The surface that the binder covers on its target, a PRD domain-containing protein from Enterobacteriaceae, is almost entirely helical. A leucine-rich patch lies in the middle, with serines and an asparagine at one end and basic side chains at the other. The binder, a minibinder of 92 residues, meets it with two helices. None of the designs has been made or assayed, so every structure and outcome described here is computed.

Target sequence: EKEYALSSHELNGRLSELLGHIPLEVMATCKRIISLAQERLGKLQDSIYISLTDHCQFAIKRFQQNVLLPNPLLWDIQRLYPKEFQLGEEALTIIDKRLGVQLPKDEVGFIAMHLVSAQ

Starting binder sequence: SDEEEDEEAAEIIEFVAAAVKMNVENFRRFARENPELVATREEYRRQKRASLGPVADFAFKILQKLLDDTKGLSEANKRKIRELREYIRRQL

This is the structural model for those sequences.
Amino acid sequence: EKEYALSSHELNGRLSELLGHIPLEVMATCKRIISLAQERLGKLQDSIYISLTDHCQFAIKRFQQNVLLPNPLLWDIQRLYPKEFQLGEEALTIIDKRLGVQLPKDEVGFIAMHLVSAQ
Amino acid sequence: SDEEEDEEAAEIIEFVAAAVKMNVENFRRFARENPELVATREEYRRQKRASLGPVADFAFKILQKLLDDTKGLSEANKRKIRELREYIRRQL
């Protein structure tokens, strides 16, 4: 039985919440990251719009609260998924430039894994 | 700068378009998988409004905000906004 697909009601709610509550500058920033990722990796599943944007919103909140979420697999991700890791590094640069938020290196790994999962 | 704002507007338009596309495809899948819940024209319209309405409402608000607030919004982006609004209206 598949357990990781969103039900129809859940997906509609997630899309409404995304458009209703995510700041437009975060939306633009995430779209830029997704575009860069698709140029380098090829077409990604559209669910990346939800997963990446939600992750980035929480990552920015953690940063503002001085909370670190360690990524215990960071080096493994770099070794196994070098293209996605490099895109994660570029994503942090884009986030810094556009939003003024210097996310910690652990977030490179989390972003890379969202990209891996959406392939 | 005006060019950066226009680029960001294009990114927002494309983000909203992707969200609307997912919403519409999700509703179409729901209708295919649950024909008994959309068996009459009235039930179909009710399910469609419940599924698509909230996303469409936020999409329209975002697109209007871009029209109102973006300095130097390009003609290309104005056209994209008009086309996306028309698409959303056709889905409702």

Each trial changes the reference, meaning the best design so far, and is compared with it. All changes are in the binder.

## Trial 1: S51L and V55Q

In the binder's second helix, Ser51 grazes target Asn12, while Val55 rests on target Leu15 and Ser16. Taken on its own, the pair S51L and V55Q appears to disfavor predicted binding strongly and is discarded. No reliable pose emerges. A polar amide may suit the leucine surface poorly, or Leu51 may crowd the interface.

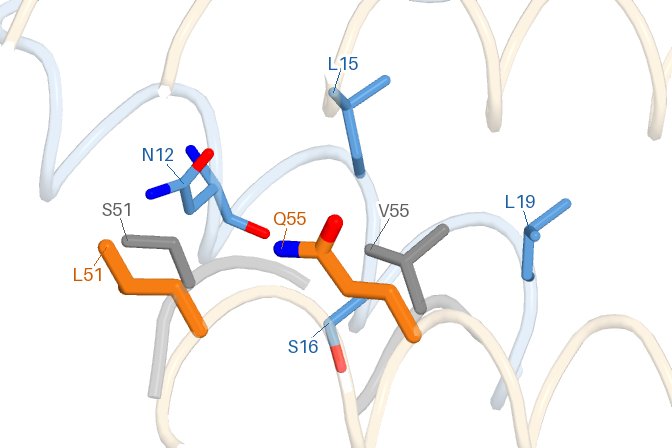
V55Q and S51L overlaid on the reference pose near target Asn12, Leu15, Ser16 and Leu19, with old side chains gray, new ones orange and target residues blue. Each close-up shows one of several predicted models, with close polar atoms joined by dashes; the text counts only contacts that most of the models share.

## Trial 2: E14D and S51A

Glu14, in the binder's first helix, forms a salt bridge with target Lys31; Ser51 brushes target Asn12. Shortening both is predicted to hurt binding greatly, and the reference stands. Asp14 still touches the lysine but loses the bridge, plausibly for lack of reach. Binder Val16 also leaves target Leu19, so the loss need not be local.

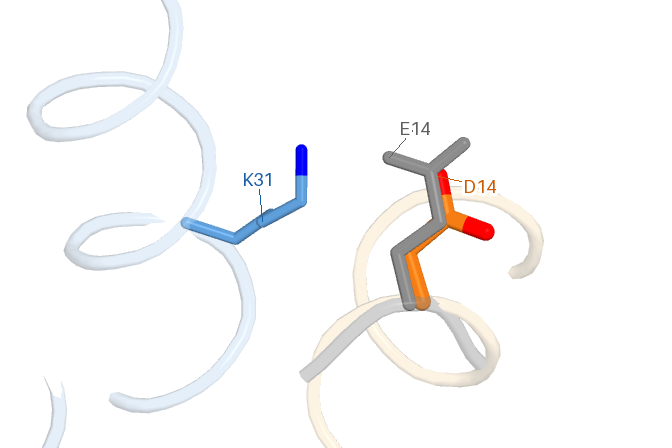
E14D beside target Lys31.

## Trial 3: F30W and E43Q

Binder Phe30 lies against target Ser8, whereas Glu43 has no lasting target contact. Following F30W and E43Q, the binder is predicted to bind more strongly, and both changes are carried forward. The contacts do not explain the gain: Trp30 only skims target Ser8 and His9, Gln43 stays clear, and binder Asn26 loses its hydrogen bonds to Ser8.

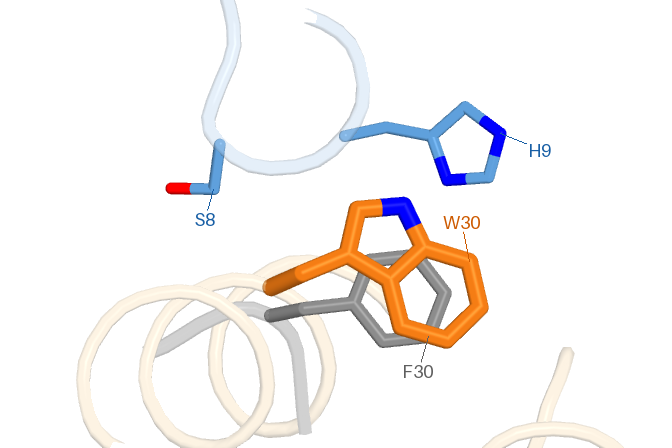
F30W near target Ser8 and His9.

## Trial 4: E8V and N26A

Binder Glu8 sits on target Ala28. Binder Asn26 contacts target Ser8 and Leu11 and hydrogen-bonds to Asn12. Considered together, E8V and N26A appear highly unfavorable to predicted binding and are dropped. Both replacements make only glancing contact. Alanine has no amide to hydrogen-bond with, and valine favors helices less than glutamate, so either could contribute.

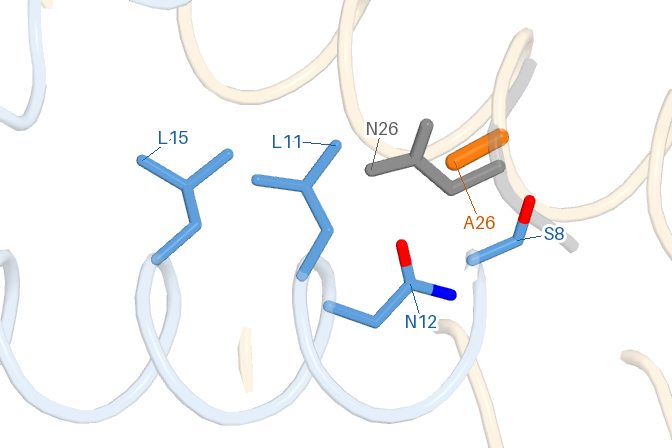
N26A among target Ser8, Leu11, Asn12 and Leu15.

## Trial 5: A19I and N23K

Binder Ala19 meets target Leu19, and Asn23, a turn along the first helix, hydrogen-bonds to target Asn12. A19I with N23K hurts computed binding severely, leaving the reference in place. The pose shifts: Ile19 moves onto target Ile50, Lys23 loses the hydrogen bond, and binder Phe15 leaves target Leu18 and Leu19. The larger side chains may together push the helix out of its seat.

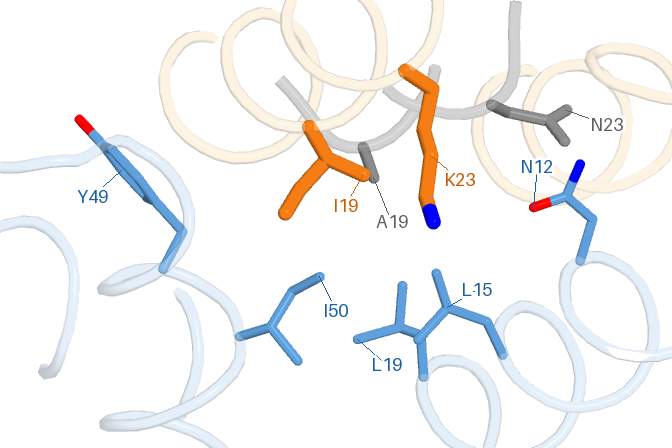
A19I and N23K with target Asn12, Leu15, Leu19, Tyr49 and Ile50.

## Trial 6: E8Q and P54L

Binder Glu8 contacts target Ala28, and Pro54, in the second helix, lightly touches target Ser16. After E8Q and P54L, the binder is expected to bind far more weakly, so neither is kept. Gln8 retains its contact and Leu54 settles against Ser16, leaving no evident cause. Removing a negative charge near the target's arginines, or proline's backbone constraint, could matter.

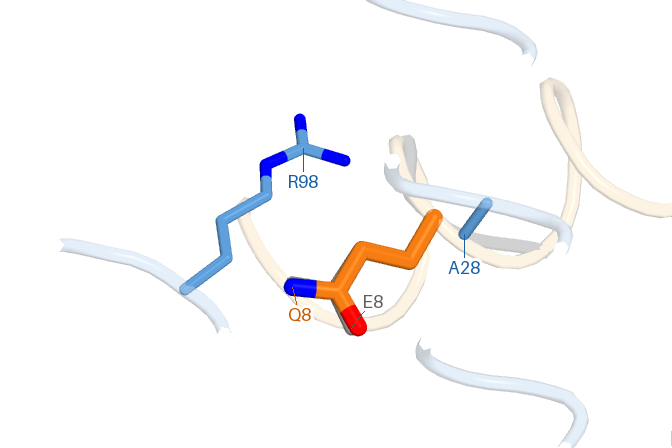
E8Q near target Ala28 and Arg98.

## Trial 7: E14H and F58Y

Binder Glu14 pairs with target Lys31, while Phe58, in the second helix, covers target Ser16, Leu19 and Gly20. As a pair, E14H and F58Y appear roughly neutral for predicted binding, and the reference is unchanged. Tyr58 covers the same residues. His14 gives up the salt bridge but hydrogen-bonds to target Tyr49, which may compensate.

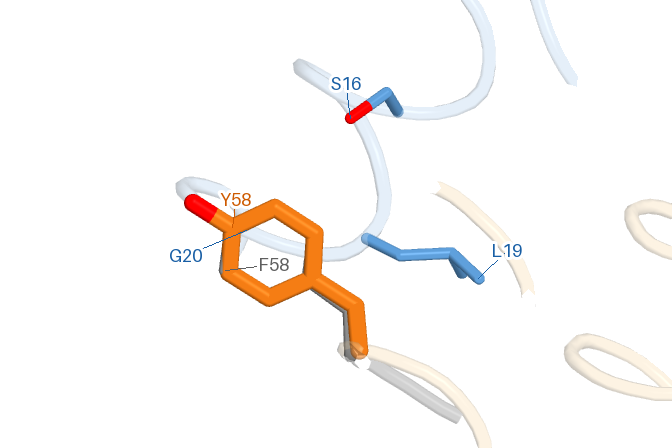
F58Y over target Ser16, Leu19 and Gly20.

## Trial 8: E8D, E33K and V55M

Binder Glu8 rests on target Ala28, Glu33 grazes target Ser8, and Val55 contacts target Leu15 and Ser16. This combination is predicted to hurt binding substantially and is set aside. Asp8 gains salt bridges to target Arg32 and Arg98, although binder Glu11 loses its own to Arg98. Lys33 makes no stable contact, and Met55 reaches target Leu19. The longer methionine may fit less well than compact valine, but its effect is not isolated.

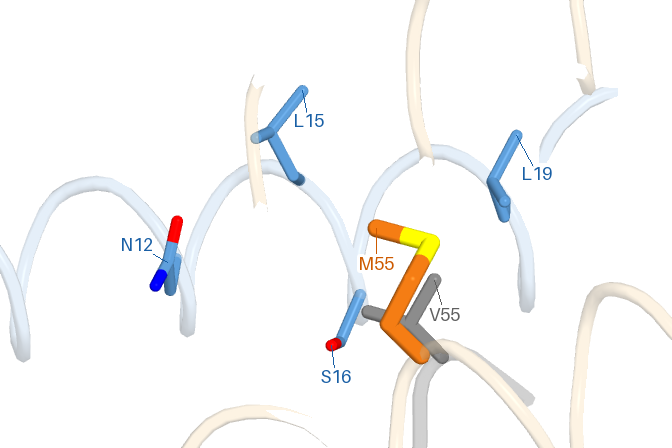
V55M near target Asn12, Leu15, Ser16 and Leu19.

## Trial 9: M22K and P54A

Met22, in the binder's first helix, nestles against target Leu15, Asp46 and Tyr49; Pro54 brushes target Ser16. Following M22K and P54A, predicted binding is much weaker, and both are rejected. The complex has no dependable pose. Although lysine could in principle pair with Asp46, burying its charge against nonpolar side chains is probably costly. The lost proline may also contribute.

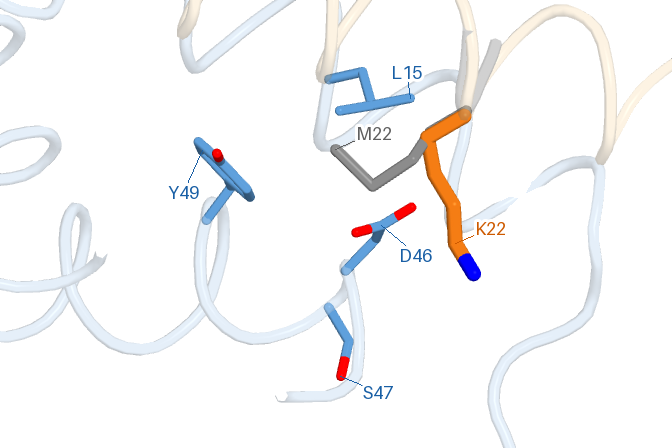
M22K overlaid on the reference pose beside target Leu15, Asp46, Ser47 and Tyr49.

## Trial 10: E11K and E14A

Binder Glu11 touches target Ala28 and Lys31 and forms salt bridges with Arg32 and Arg98. Binder Glu14 pairs with Lys31. Taken together, E11K and E14A appear to disfavor predicted binding sharply and are not retained. Again no credible pose results, probably because two acids are removed and a positive charge now faces a basic patch.

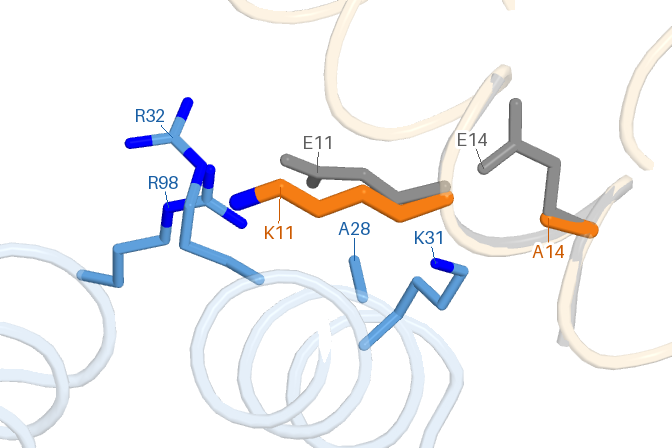
E11K and E14A overlaid on the reference pose near target Ala28, Lys31, Arg32 and Arg98.

## Trial 11: A10G, A18V and F58P

Binder Ala10 has no persistent target contact, Ala18 meets target Tyr49, and Phe58 spans target Ser16, Leu19 and Gly20. These three changes help computed binding, and the variant becomes the reference. Gly10 stays clear, Val18 adds contact with target Asp46, and Pro58 keeps only Leu19. Binder Met22 moves from Tyr49 to target Ile50, and Asn26 regains its hydrogen bonds to target Ser8. More bulk at position 18 and less at 58 may seat the helices better, though no single change can be credited.

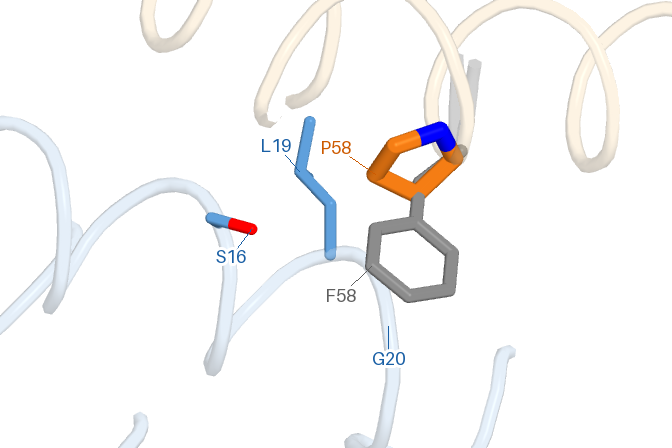
F58P near target Ser16, Leu19 and Gly20.

## Trial 12: E7D and E14D

Binder Glu7 forms salt bridges with target Arg32 and Arg98, while Glu14 now simply leans on target Lys31. With E7D and E14D, the binder is predicted to bind about as strongly as before, and the reference holds. Asp7 loses its bridges, suggesting that they contribute little. Asp14 keeps its contact and, unlike in trial 2, has no bridge to lose.

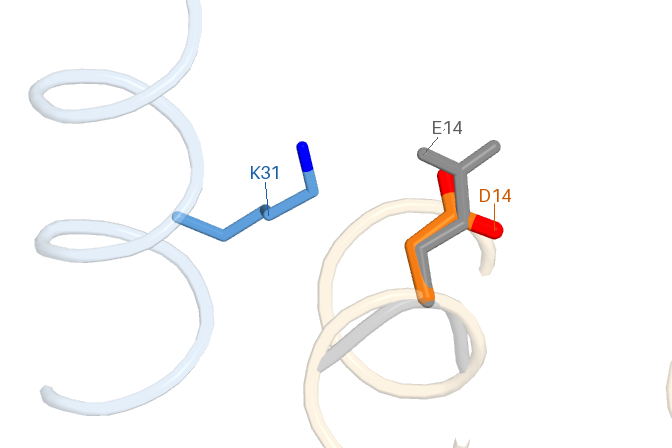
E14D next to target Lys31.

## Trial 13: E8D and I62V

Binder Glu8 lies on target Ala28, and Ile62, in the second helix, contacts target Leu19, Leu24 and Met27. In combination, E8D and I62V appear to leave predicted binding about level and are not adopted. Val62 reaches only Leu24. Asp8 bridges to target Arg32 and Arg98, but binder Glu7 and Glu11 release Arg98, so the acids seem largely to trade partners. This points toward the other changes as the cause in trial 8, although the reference differs.

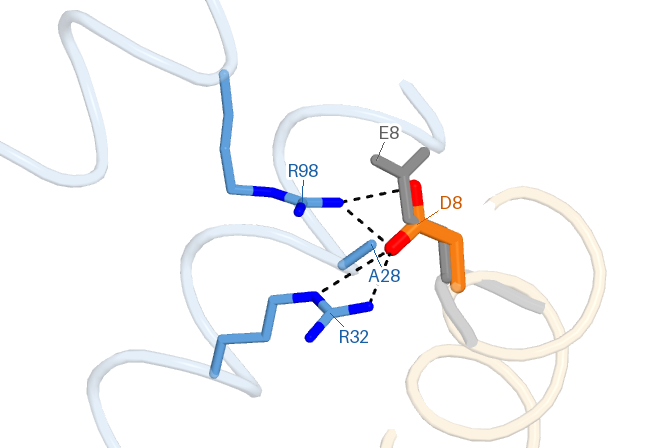
E8D with target Ala28, Arg32 and Arg98.

## Trial 14: E7K and I62L

Binder Glu7 pairs with target Arg32 and Arg98; Ile62 sits on target Leu19, Leu24 and Met27. E7K with I62L scarcely changes predicted binding, so the reference remains. Lys7 lies near both arginines, yet the repulsion seems tolerated, perhaps because water screens charges at the interface edge. Leu62 keeps its nonpolar contact with Leu24 and Met27.

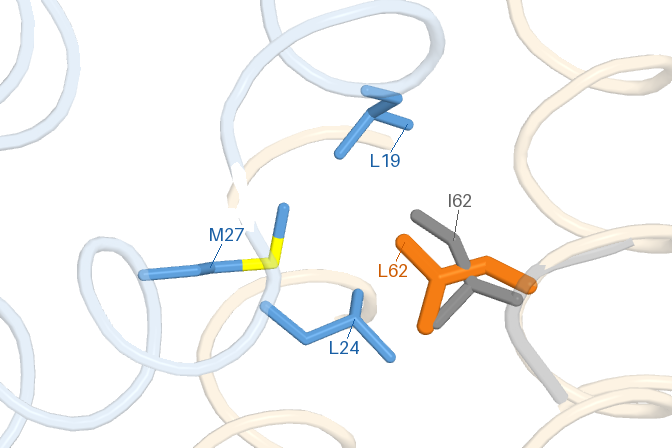
I62L beside target Leu19, Leu24 and Met27.

## Trial 15: E11W, F15L and N34H

Binder Glu11 contacts target Ala28 and Lys31 and bridges to Arg98. Binder Phe15 fills the space among target Leu18, Leu19, Met27, Tyr49 and Thr53, while Asn34, in a loop, grazes target Glu1. Following these changes, the binder is expected to bind far more weakly, and all are discarded. No trustworthy pose is found. Leucine probably underfills the ring's site, and tryptophan offers no charge to Arg98.

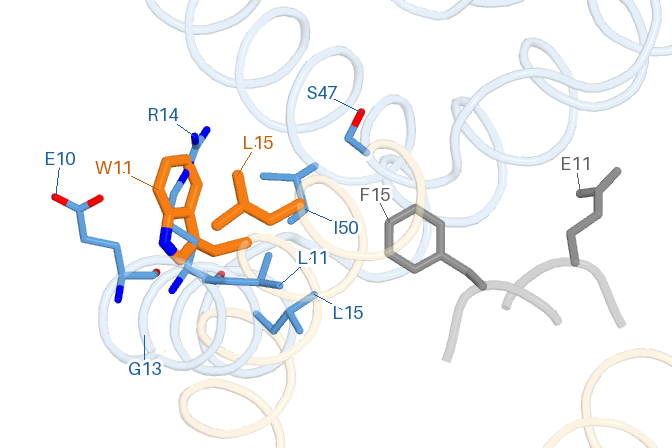
F15L and E11W overlaid on the reference pose, with target residues including Leu11, Arg14, Leu15, Ser47 and Ile50.

## Trial 16: A19I, N26R and S51A

Binder Ala19 touches target Leu19, Asn26 hydrogen-bonds to target Ser8 and Asn12, and Ser51 skims Asn12. Taken as a set, the changes appear neutral for predicted binding and are not carried forward. Ile19 spreads across target Leu15, Leu18 and Leu19, and Ala51 contacts Ser8 and hydrogen-bonds to Asn12 through backbone. These gains may offset the hydrogen bonds lost at binder Arg26 and Asn23.

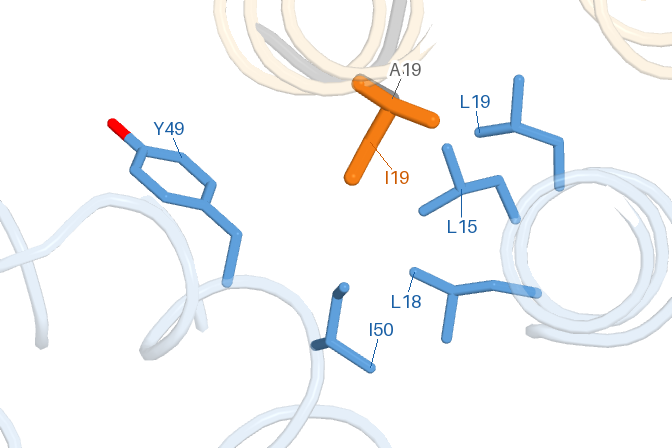
A19I among target Leu15, Leu18, Leu19, Tyr49 and Ile50.

## Trial 17: F15M, N26Q and P58L

Binder Phe15 occupies the nonpolar patch around target Leu18, Leu19 and Met27. Binder Asn26 hydrogen-bonds to target Ser8 and Asn12, and Pro58 meets Leu19. The three changes are predicted to hurt binding markedly, and the reference stays. Met15 loses target Leu18, Leu19 and Thr53, Gln26 retains only target Leu11, and Leu58 extends over target Ser16 and Gly20. Since trial 16 tolerates losing Asn26, the missing ring is a likelier cause, though Leu58 may share responsibility.

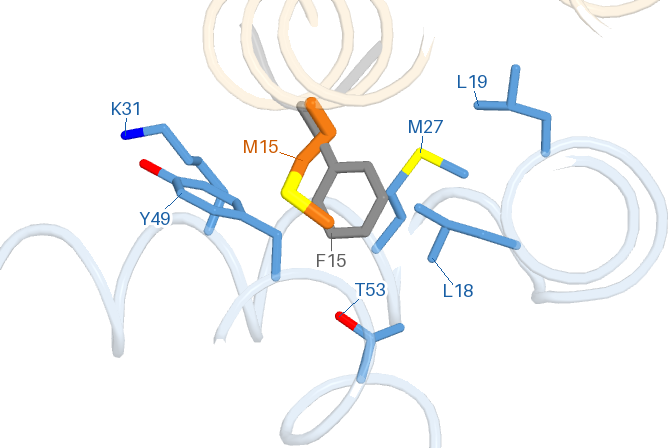
F15M with target Leu18, Leu19, Met27, Lys31, Tyr49 and Thr53.

## Trial 18: A19I and N34Y

Binder Ala19 rests on target Leu19, and the loop residue Asn34 brushes target Glu1. After A19I and N34Y, predicted binding is about as strong as before, and neither is kept. Ile19 again contacts target Leu15, Leu18 and Leu19, while Tyr34 lies on target Tyr4 and hydrogen-bonds to its backbone. The added contact brings no clear benefit. Isoleucine's accommodation here suggests that trial 5 reflects N23K or the earlier reference.

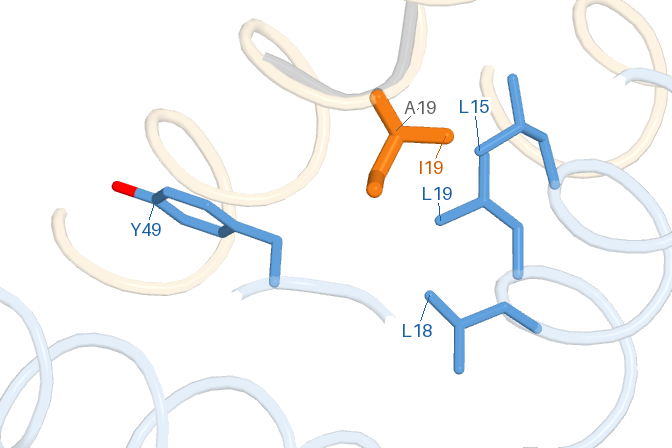
A19I against target Leu15, Leu18, Leu19 and Tyr49.

## The final design

The best design comes from trial 11 and carries A10G, A18V, F30W, E43Q and F58P. It is predicted to bind far better than the starting binder, with a confidently modelled interface.

Final binder sequence: SDEEEDEEAGEIIEFVAVAVKMNVENFRRWARENPELVATREQYRRQKRASLGPVADPAFKILQKLLDDTKGLSEANKRKIRELREYIRRQL

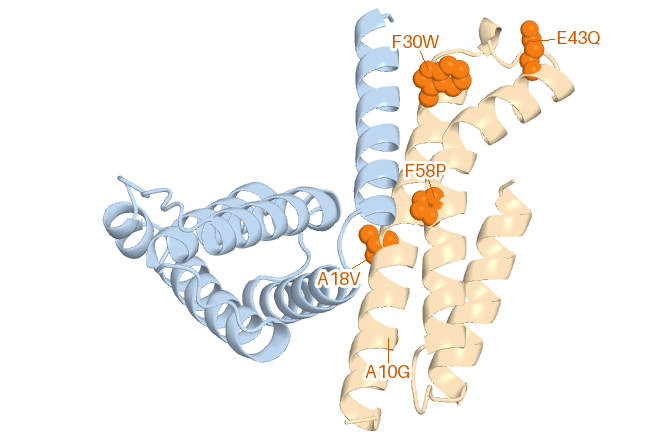
The final complex, with the target pale blue, the binder pale orange and the changed side chains as orange spheres.

Because every trial combines changes, the preferences of individual positions are inferred. The predictions favor a nonpolar center: binder Phe15 among target Leu18, Leu19, Met27 and Tyr49, Met22 against target Leu15 and Ile50, and compact Val55 on target Leu15 and Ser16. They also favor Val18 with Pro58 and Gly10, and Trp30 with Gln43, as groups. Binder position 62 accepts isoleucine, leucine or valine, and position 19 can accept isoleucine without clear gain.

At the target's basic end, the predictions favor acids at binder positions 8 and 11, while positions 7 and 14 are more permissive. At the polar end, they support keeping binder Asn23 and Asn26 for hydrogen bonds to target Asn12 and Ser8, although other contacts may compensate. On this computed evidence, a design should avoid removing the ring at position 15, placing lysine at 11, 22 or 23, lengthening the side chain at 55, or replacing Pro54.